Substitutions in a minibinder against a RES family NAD+ phosphorylase

The binder covers a largely aromatic surface on a RES family NAD+ phosphorylase from Gammaproteobacteria, comprising an exposed strand, neighboring helices and loops, and the C-terminal tail.

Target sequence: MSFKSWLSYSGFSSKTSARPQDPLDNNSREFLASILDTCKTKVRKLSAGTMVWRAQAGSHNVASPDFHIDERVPYTFKRMKPDAEHSSDGRANTKGIPCLYVAADAETAIHEIRPWPSLVVSLGKLKLVRELKFIDFSESSDSEQFPYFFFNEPSADEIIKAVWAAMDFAFSWPVAESDSKSEYVPTQIISELIKSKGYDGIIYKSSIAKGRNYVLFNLNDAEVVQCDLFEVTKVKFDFEKLY

Starting 65-residue minibinder: MVFFQRGLMWFIIERGKDSSGRSTFKPIKYGNKNKDPITTRRVIEAILKANSDEDLQKRVIEVFK

Modelled complex:
């Protein structure tokens, strides 16, 4: 079974975010079934020992050997992972049930926390403790190719690519602090579906940096092996008048 | 009709001809859940300026580079 339309994600997202407490209707259930039918070609395995990165704003202070000042040091290895008490909603997790959000490279990890200049960042390097199976949403979005144009009726394969690219975009796009938590609901449902089938996580493209993001559903699937301090020195914004 | 999508932005585009027989394009329906009005405007401008299917594609790609 495949998706009904190249707009299938847009329909699913609108319905589930507008009425997040409602049971899934038949169209939504069929959409999820089509994800499962098409996801098997999106499996990506990452080996034990693969390095991933996680950034967190801030640092600890410790007493200096001389007694003039405290020294800044990176957060502890334990502090570099989320815990349930401080877990908020994310695109792949509901409040109180944390996932581990990491990046494929350090630069992407630092960008993903959206820092302001002079922010001190604790950057953790983590190692995957076993082989993990991911569902990779980013494959369709990696088209240096332009937007998906359909000059004729789109093929089943073109529809699949368009829907997976829309989902990748939904995982990657920033949710503003002022946005409703219902904006997380469509991607949280999809993440729970994937987790329920025994996959270890998901991969999606960063909208802010050039790299990839990973979500590990099990916090114990990576271990922190190094943590370093960085300072954000420069940030650039582009902007344009709307009217 | 021409359709295109990138992420959560999508367009349905009507093909036409002007009085000289040149191809024209007009967006007849579109959406952008991420509320990116600048990019939406630039895509609309690209569509209205295009003179062939190939030119349409080229101009819209430039918006996303």

The binder's first strand pairs with target Y148 and F150, its first helix meets the tail, and its second helix lies over target P147, F149 and F151. All structures and outcomes come from computed models and their scoring, without experimental confirmation. Each mutant is made from and compared with the parent, the best design so far.

1. This mutant combines G to Y at loop position 7, which grazes target A166 and F169, with Q to M at position 57, on the second helix against target F149 and F151. It is predicted to bind worse. Y7 meets target F169, and M57 keeps the old contacts. The loop may need glycine's flexibility, although neither substitution is isolated.

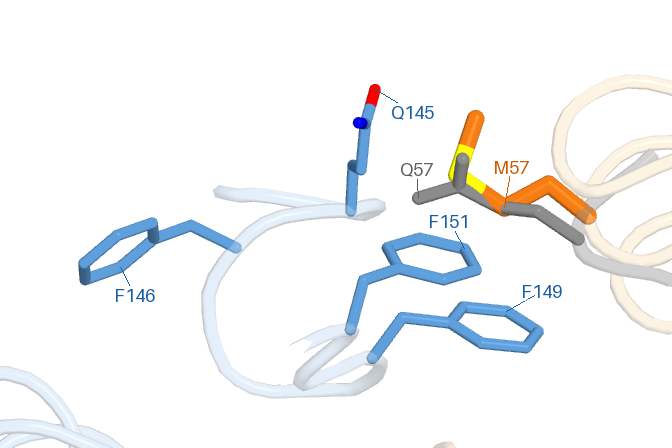
Q to M at position 57 near target Q145, F146, F149 and F151, with the old side chain gray, the new orange and target residues blue. Throughout, dashed lines are the polar contacts of just the one model drawn; the text follows the consensus of the predictions, so the two can differ.

2. R to Y at position 41 replaces a first-helix residue that forms a salt bridge with target E240. The substitution is predicted to be harmless but offers no gain, so the parent stays. Y41 finds no stable partner, suggesting that this bridge is dispensable, perhaps because binder R42 also pairs with target E240.

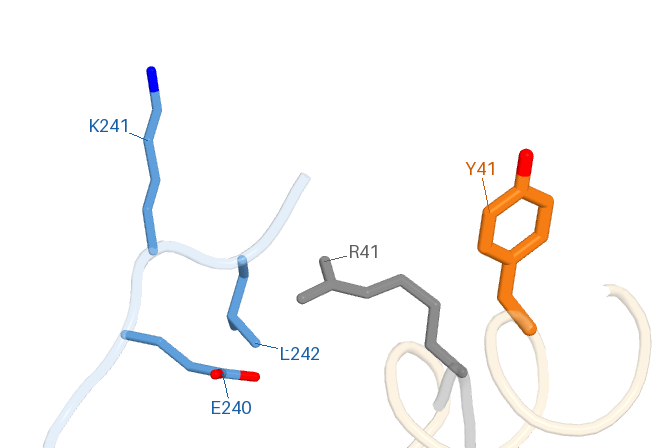
R to Y at position 41, with target E240, K241 and L242.

3. R to V at position 15 replaces a second-strand hydrogen bond donor to the target F151 backbone, and R to M at position 42 a first-helix partner of target E240. Predicted binding is far weaker. The binder cannot be placed reliably, and either polar interaction could be the important loss.

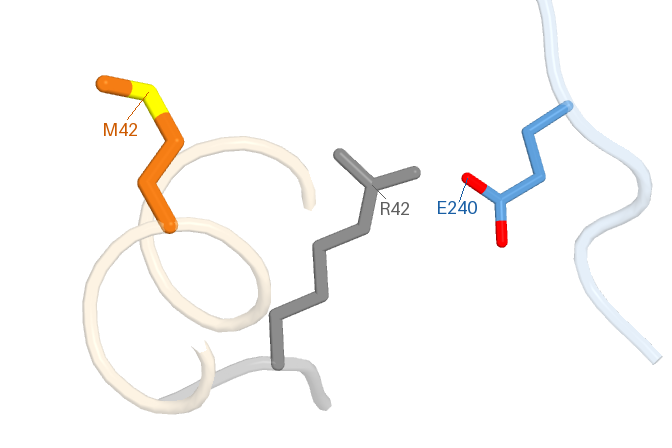
R to M at position 42, overlaid on the parent's pose, with target E240.

4. N to P at position 34 alters a loop touching target F169 and W173, while Q to K at position 57 lies against target F149 and F151. The pair is expected to enhance affinity, and the mutant becomes the parent. P34 retains target W173, K57 keeps the old contacts, and binder K33 gains a salt bridge to target E183. Proline may stiffen the loop favorably, though lysine could also contribute.

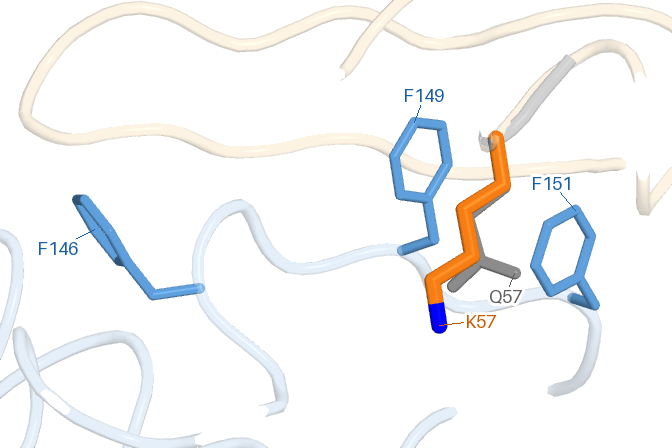
Q to K at position 57, with target F146, F149 and F151.

5. The first strand takes F to M at position 3, against target W6 and F150, and R to Y at position 6, against target F146 and P147. The first helix takes I to L at position 38, against target E240 and L242. The mutant is superior by the score and is carried forward. M3 adds target P154 and Y6 adds target F169, while L38 loses target L242. Broader nonpolar coverage by the strand may explain the joint gain.

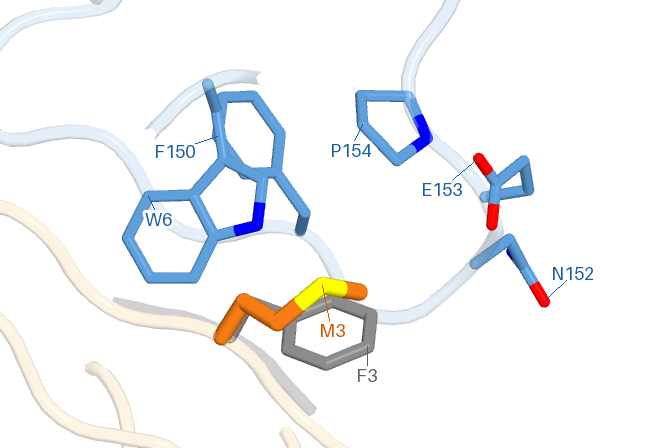
F to M at position 3, with target W6, F150, N152, E153 and P154.

6. M to Y at position 3, touching target W6, F150 and P154, accompanies F to L at position 4, touching target P147 and F149. Predicted binding is weaker. Y3 keeps methionine's partners, but L4 loses target P147 and binder R15 loses its hydrogen bond. The altered bulk may shift the strand.

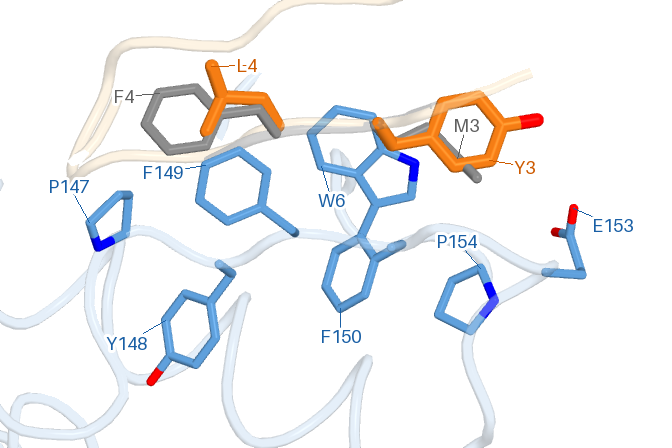
M to Y at position 3 and F to L at position 4, with target W6, P147 through F150, E153 and P154.

7. P to E at position 37 changes a first-helix residue resting on target L242. The mutant is predicted to bind better and becomes the parent. E37 keeps that contact and hydrogen bonds to target Y243, so the gain probably comes from a longer side chain with a polar tip.

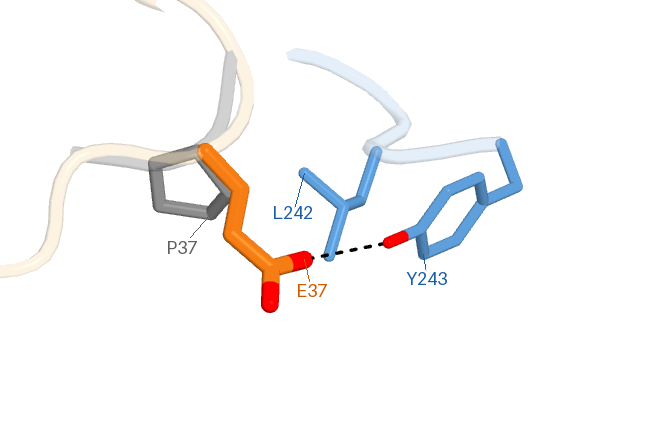
P to E at position 37, with target L242 and Y243.

8. F to L at position 4, over target P147 and F149, joins two loop substitutions: K to P at position 33, paired with target E183, and K to G at position 35, which has no stable partner. Together they are expected to reduce affinity. P33 meets target W173, which apparently does not offset losing the salt bridge and the contact between position 4 and target P147.

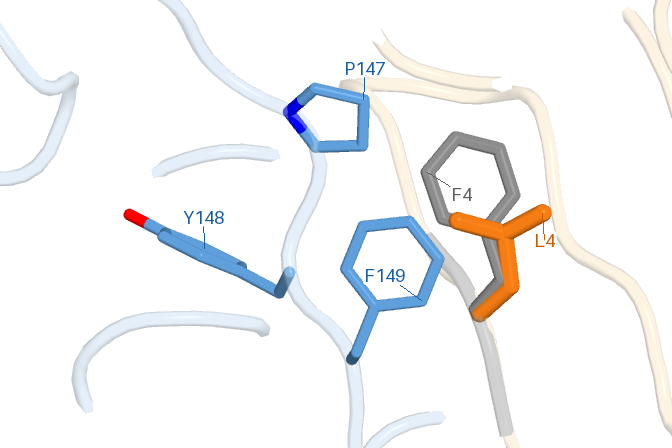
F to L at position 4, with target P147, Y148 and F149.

9. F to L at position 4, over target P147 and F149, now comes with N to Y at position 32, a third-strand site without lasting target contact. The mutant is far inferior by the score. L4 keeps its partners and Y32 gains none, while binder R15 loses its hydrogen bond. The contacts do not explain so large a drop.

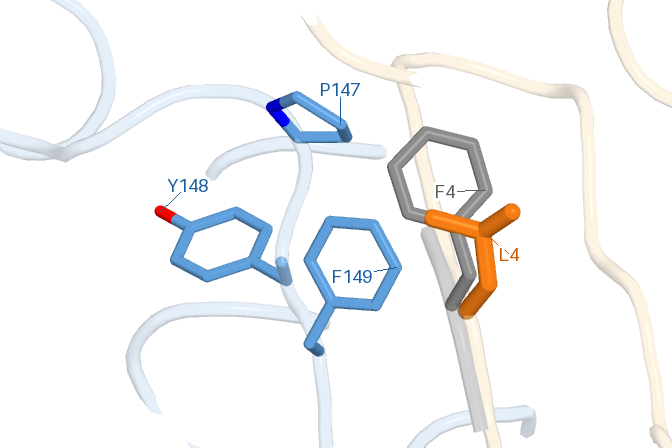
F to L at position 4, beside target P147, Y148 and F149.

10. The substitutions are M to V at position 3 (touching target W6, F150 and P154), Y to N at position 6 (target F146, P147 and F169) and L to I at loop position 8 (target Y9, A166, F169 and A170). The set is predicted to be harmful. V3 loses target P154, N6 retains only target F169, and I8 touches just target F169 and W173. Shorter or differently branched side chains probably fill this surface less well.

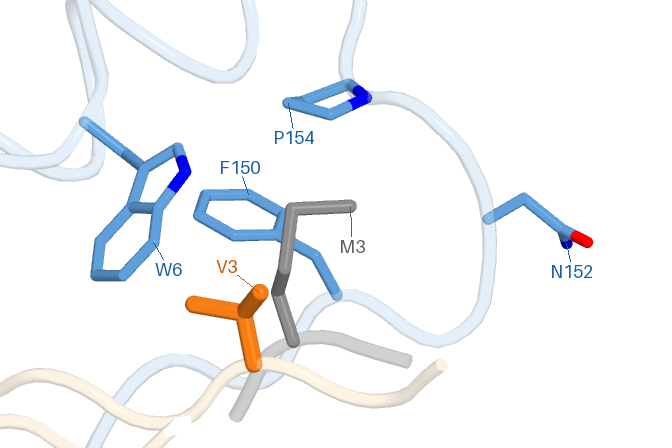
M to V at position 3, with target W6, F150, N152 and P154.

11. K to S at third-strand position 29 and K to G at loop position 35 replace lysines lacking stable target partners. Predicted binding is much weaker. Neither new residue engages the target, but binder K33 and E37 lose their polar links to target E183 and Y243. An indirect effect, through loop flexibility or overall charge, is plausible.

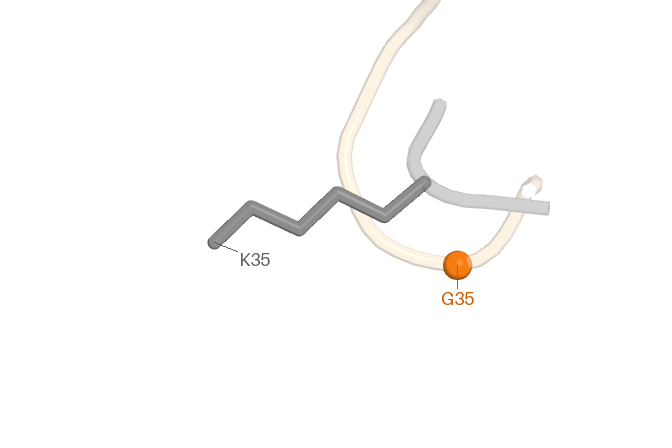
K to G at position 35, with no target residue near enough to draw.

12. L to Y at position 8, amid target Y9, A166, F169 and A170, accompanies K to Y at position 57, against target F149 and F151. The mutant is predicted to bind far worse. Y8 trades target Y9 and A166 for W173, while Y57 keeps lysine's partners. The ring may be too large for leucine's niche, though its effect is not isolated.

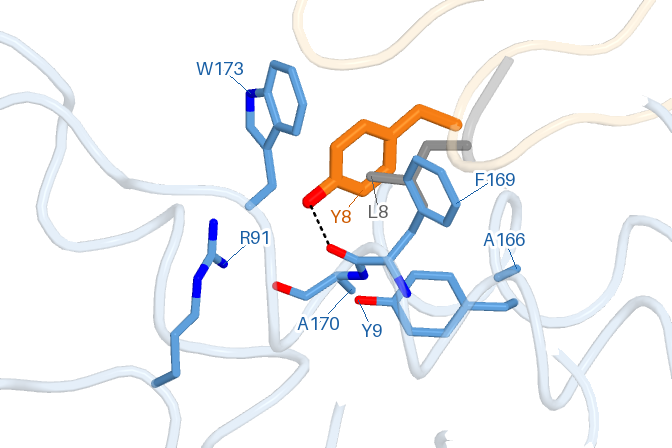
L to Y at position 8, with target Y9, R91, A166, F169, A170 and W173.

13. F to L at position 64 changes a second-helix residue with no persistent target contact in the parent. It is expected to reduce affinity. L64 reaches target P147, yet binder R15 loses its hydrogen bond. Phenylalanine may support the binder's own packing, and an added contact need not be a gain.

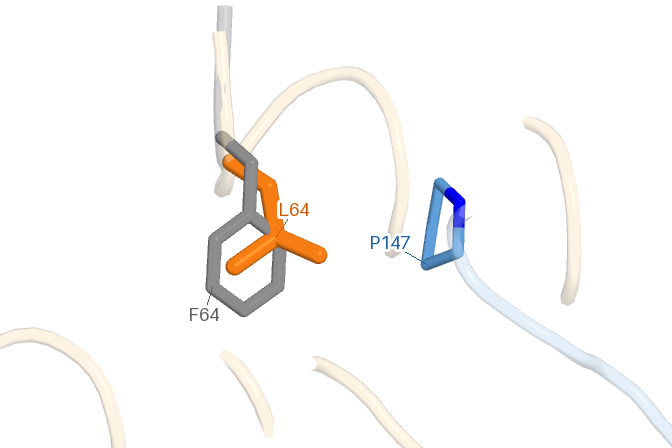
F to L at position 64, with target P147.

14. The second helix takes K to R at position 57, against target F149 and F151, and V to E at position 60, against target F149. Predicted binding is far weaker. R57 only grazes target Q145 and F151, and E60 lies against target F149. Burying a carboxylate on an aromatic face is probably costly, and looser packing at position 57 may add to that.

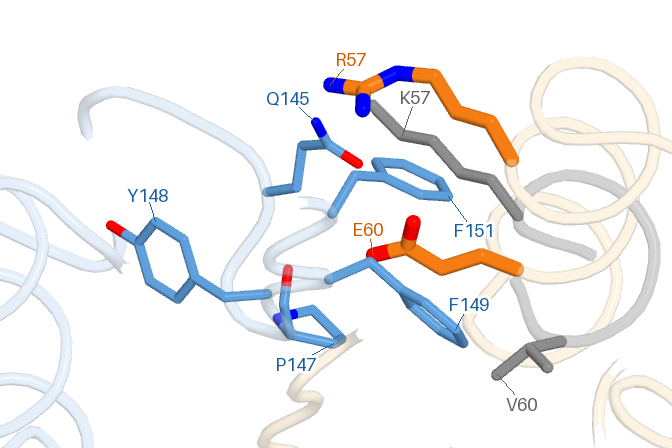
K to R at position 57 and V to E at position 60, with target Q145, P147, Y148, F149 and F151.

15. This mutant combines F to L at position 4 (touching target P147 and F149), K to P at position 33 (target E183) and F to L at position 64 (no stable partner). It is about equal by the score, and the parent stays. L4 loses target P147 as L64 reaches it, and P33 meets target W173. The leucines may compensate for each other.

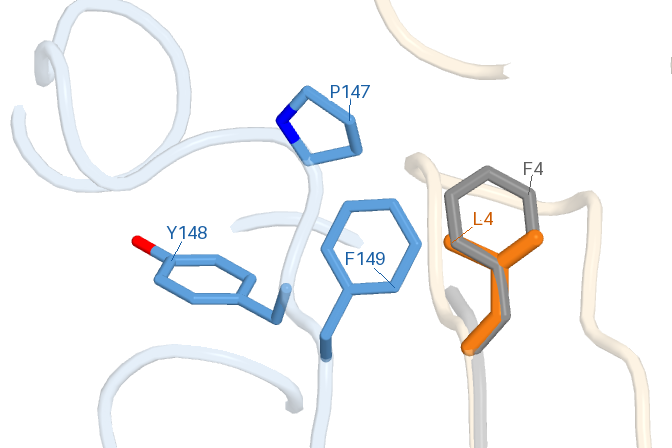
F to L at position 4, near target P147, Y148 and F149.

16. M to Y at position 3 (touching target W6, F150 and P154) and F to L at position 4 (target P147 and F149) join L to I at position 38 (target E240). The mutant is inferior by the score. Y3 hydrogen bonds to target E153 and I38 regains target L242, but binder I12 and I61 leave target W6 and F149, losses that may outweigh the gains.

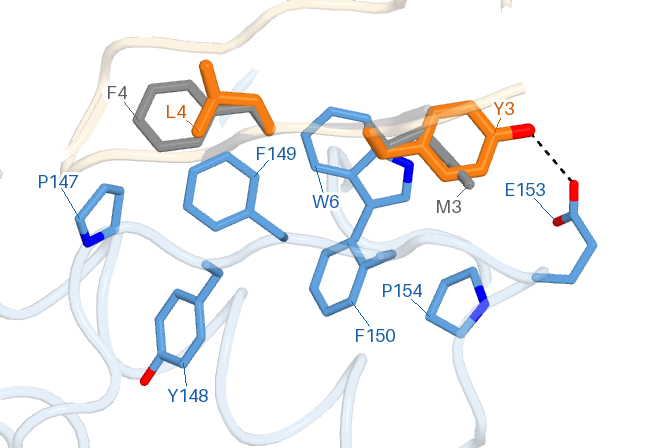
M to Y at position 3 and F to L at position 4, near target W6, P147 through F150, E153 and P154.

17. The substitutions are F to D at position 4 (over target P147 and F149), R to E at position 41 (hydrogen bonded to the target L242 backbone) and D to K at second-helix position 53 (against target F151). They are expected to reduce affinity greatly. No reliable complex emerges, so contacts offer no explanation, though a charge at nonpolar position 4 is a plausible cause.

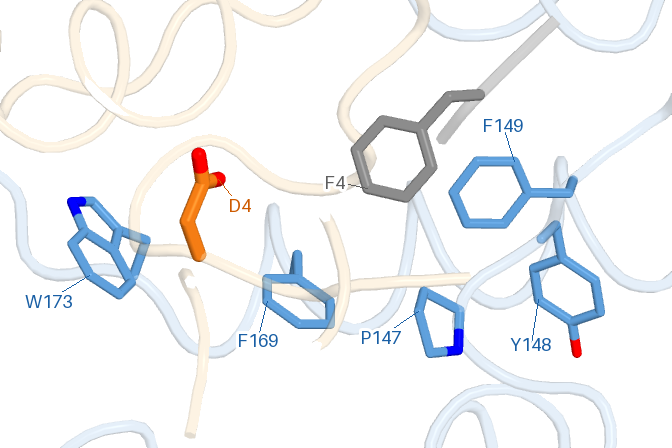
F to D at position 4, overlaid on the parent's pose, with target P147, Y148, F149, F169 and W173.

18. M to Y at position 3, against target W6, F150 and P154, accompanies R to M at position 15, hydrogen bonded to the target F151 backbone. The mutant is predicted to bind much worse. Y3 misses target P154 and M15 has no lasting partner. Both mutants replacing binder R15 fall sharply, which suggests that it matters, although neither isolates it.

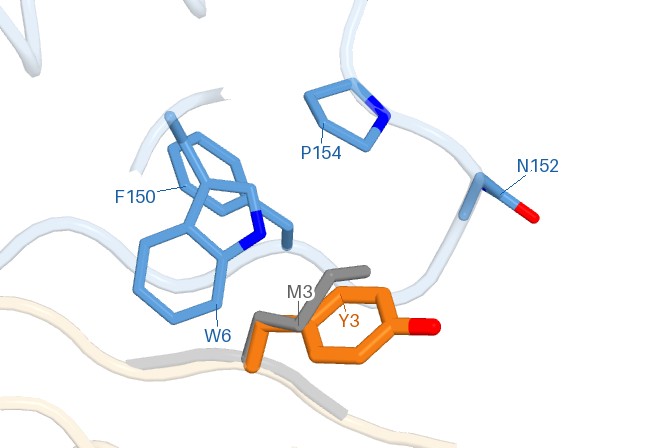
M to Y at position 3, with target W6, F150, N152 and P154.

The best design is mutant 7, which carries M3, Y6, P34, E37, L38 and K57. Its interface is confidently modelled, and its predicted binding is far stronger than that of the starting design.

Final sequence: MVMFQYGLMWFIIERGKDSSGRSTFKPIKYGNKPKDELTTRRVIEAILKANSDEDLKKRVIEVFK

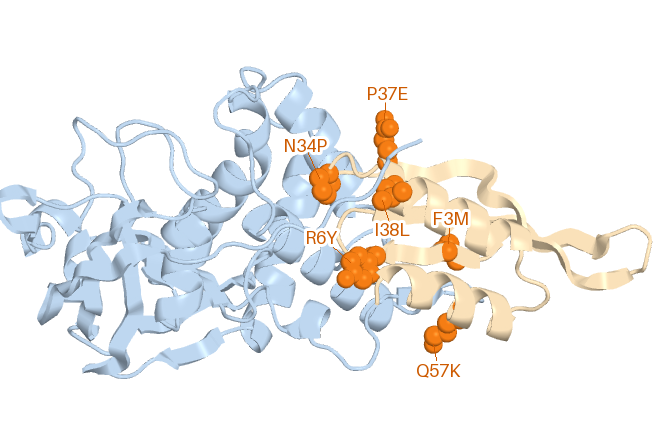
The final complex, with the target pale blue, the binder pale orange and side chains that differ from the start as orange spheres.

The predictions favor a binder strand that pairs with target Y148 and F150 and covers the surrounding aromatics, with flexible methionine at position 3, rings at 4 and 6, and leucine at loop position 8. Over target F149 they favor nonpolar binder L56, V60 and I61, alongside the long lysine chain at 57. Around this core they favor binder P34 against target W173 and polar links from binder R15, K33, E37 and R42 to the target's F151 backbone, E183, Y243 and E240, respectively. Of these preferences, only glutamate at 37 is isolated by a single substitution.

Mostly on the evidence of combined substitutions, the predictions disfavor acidic residues at binder positions 4 and 60, tyrosine at 3, 7 or 8, glycine at 35, and removal of the arginine at 15.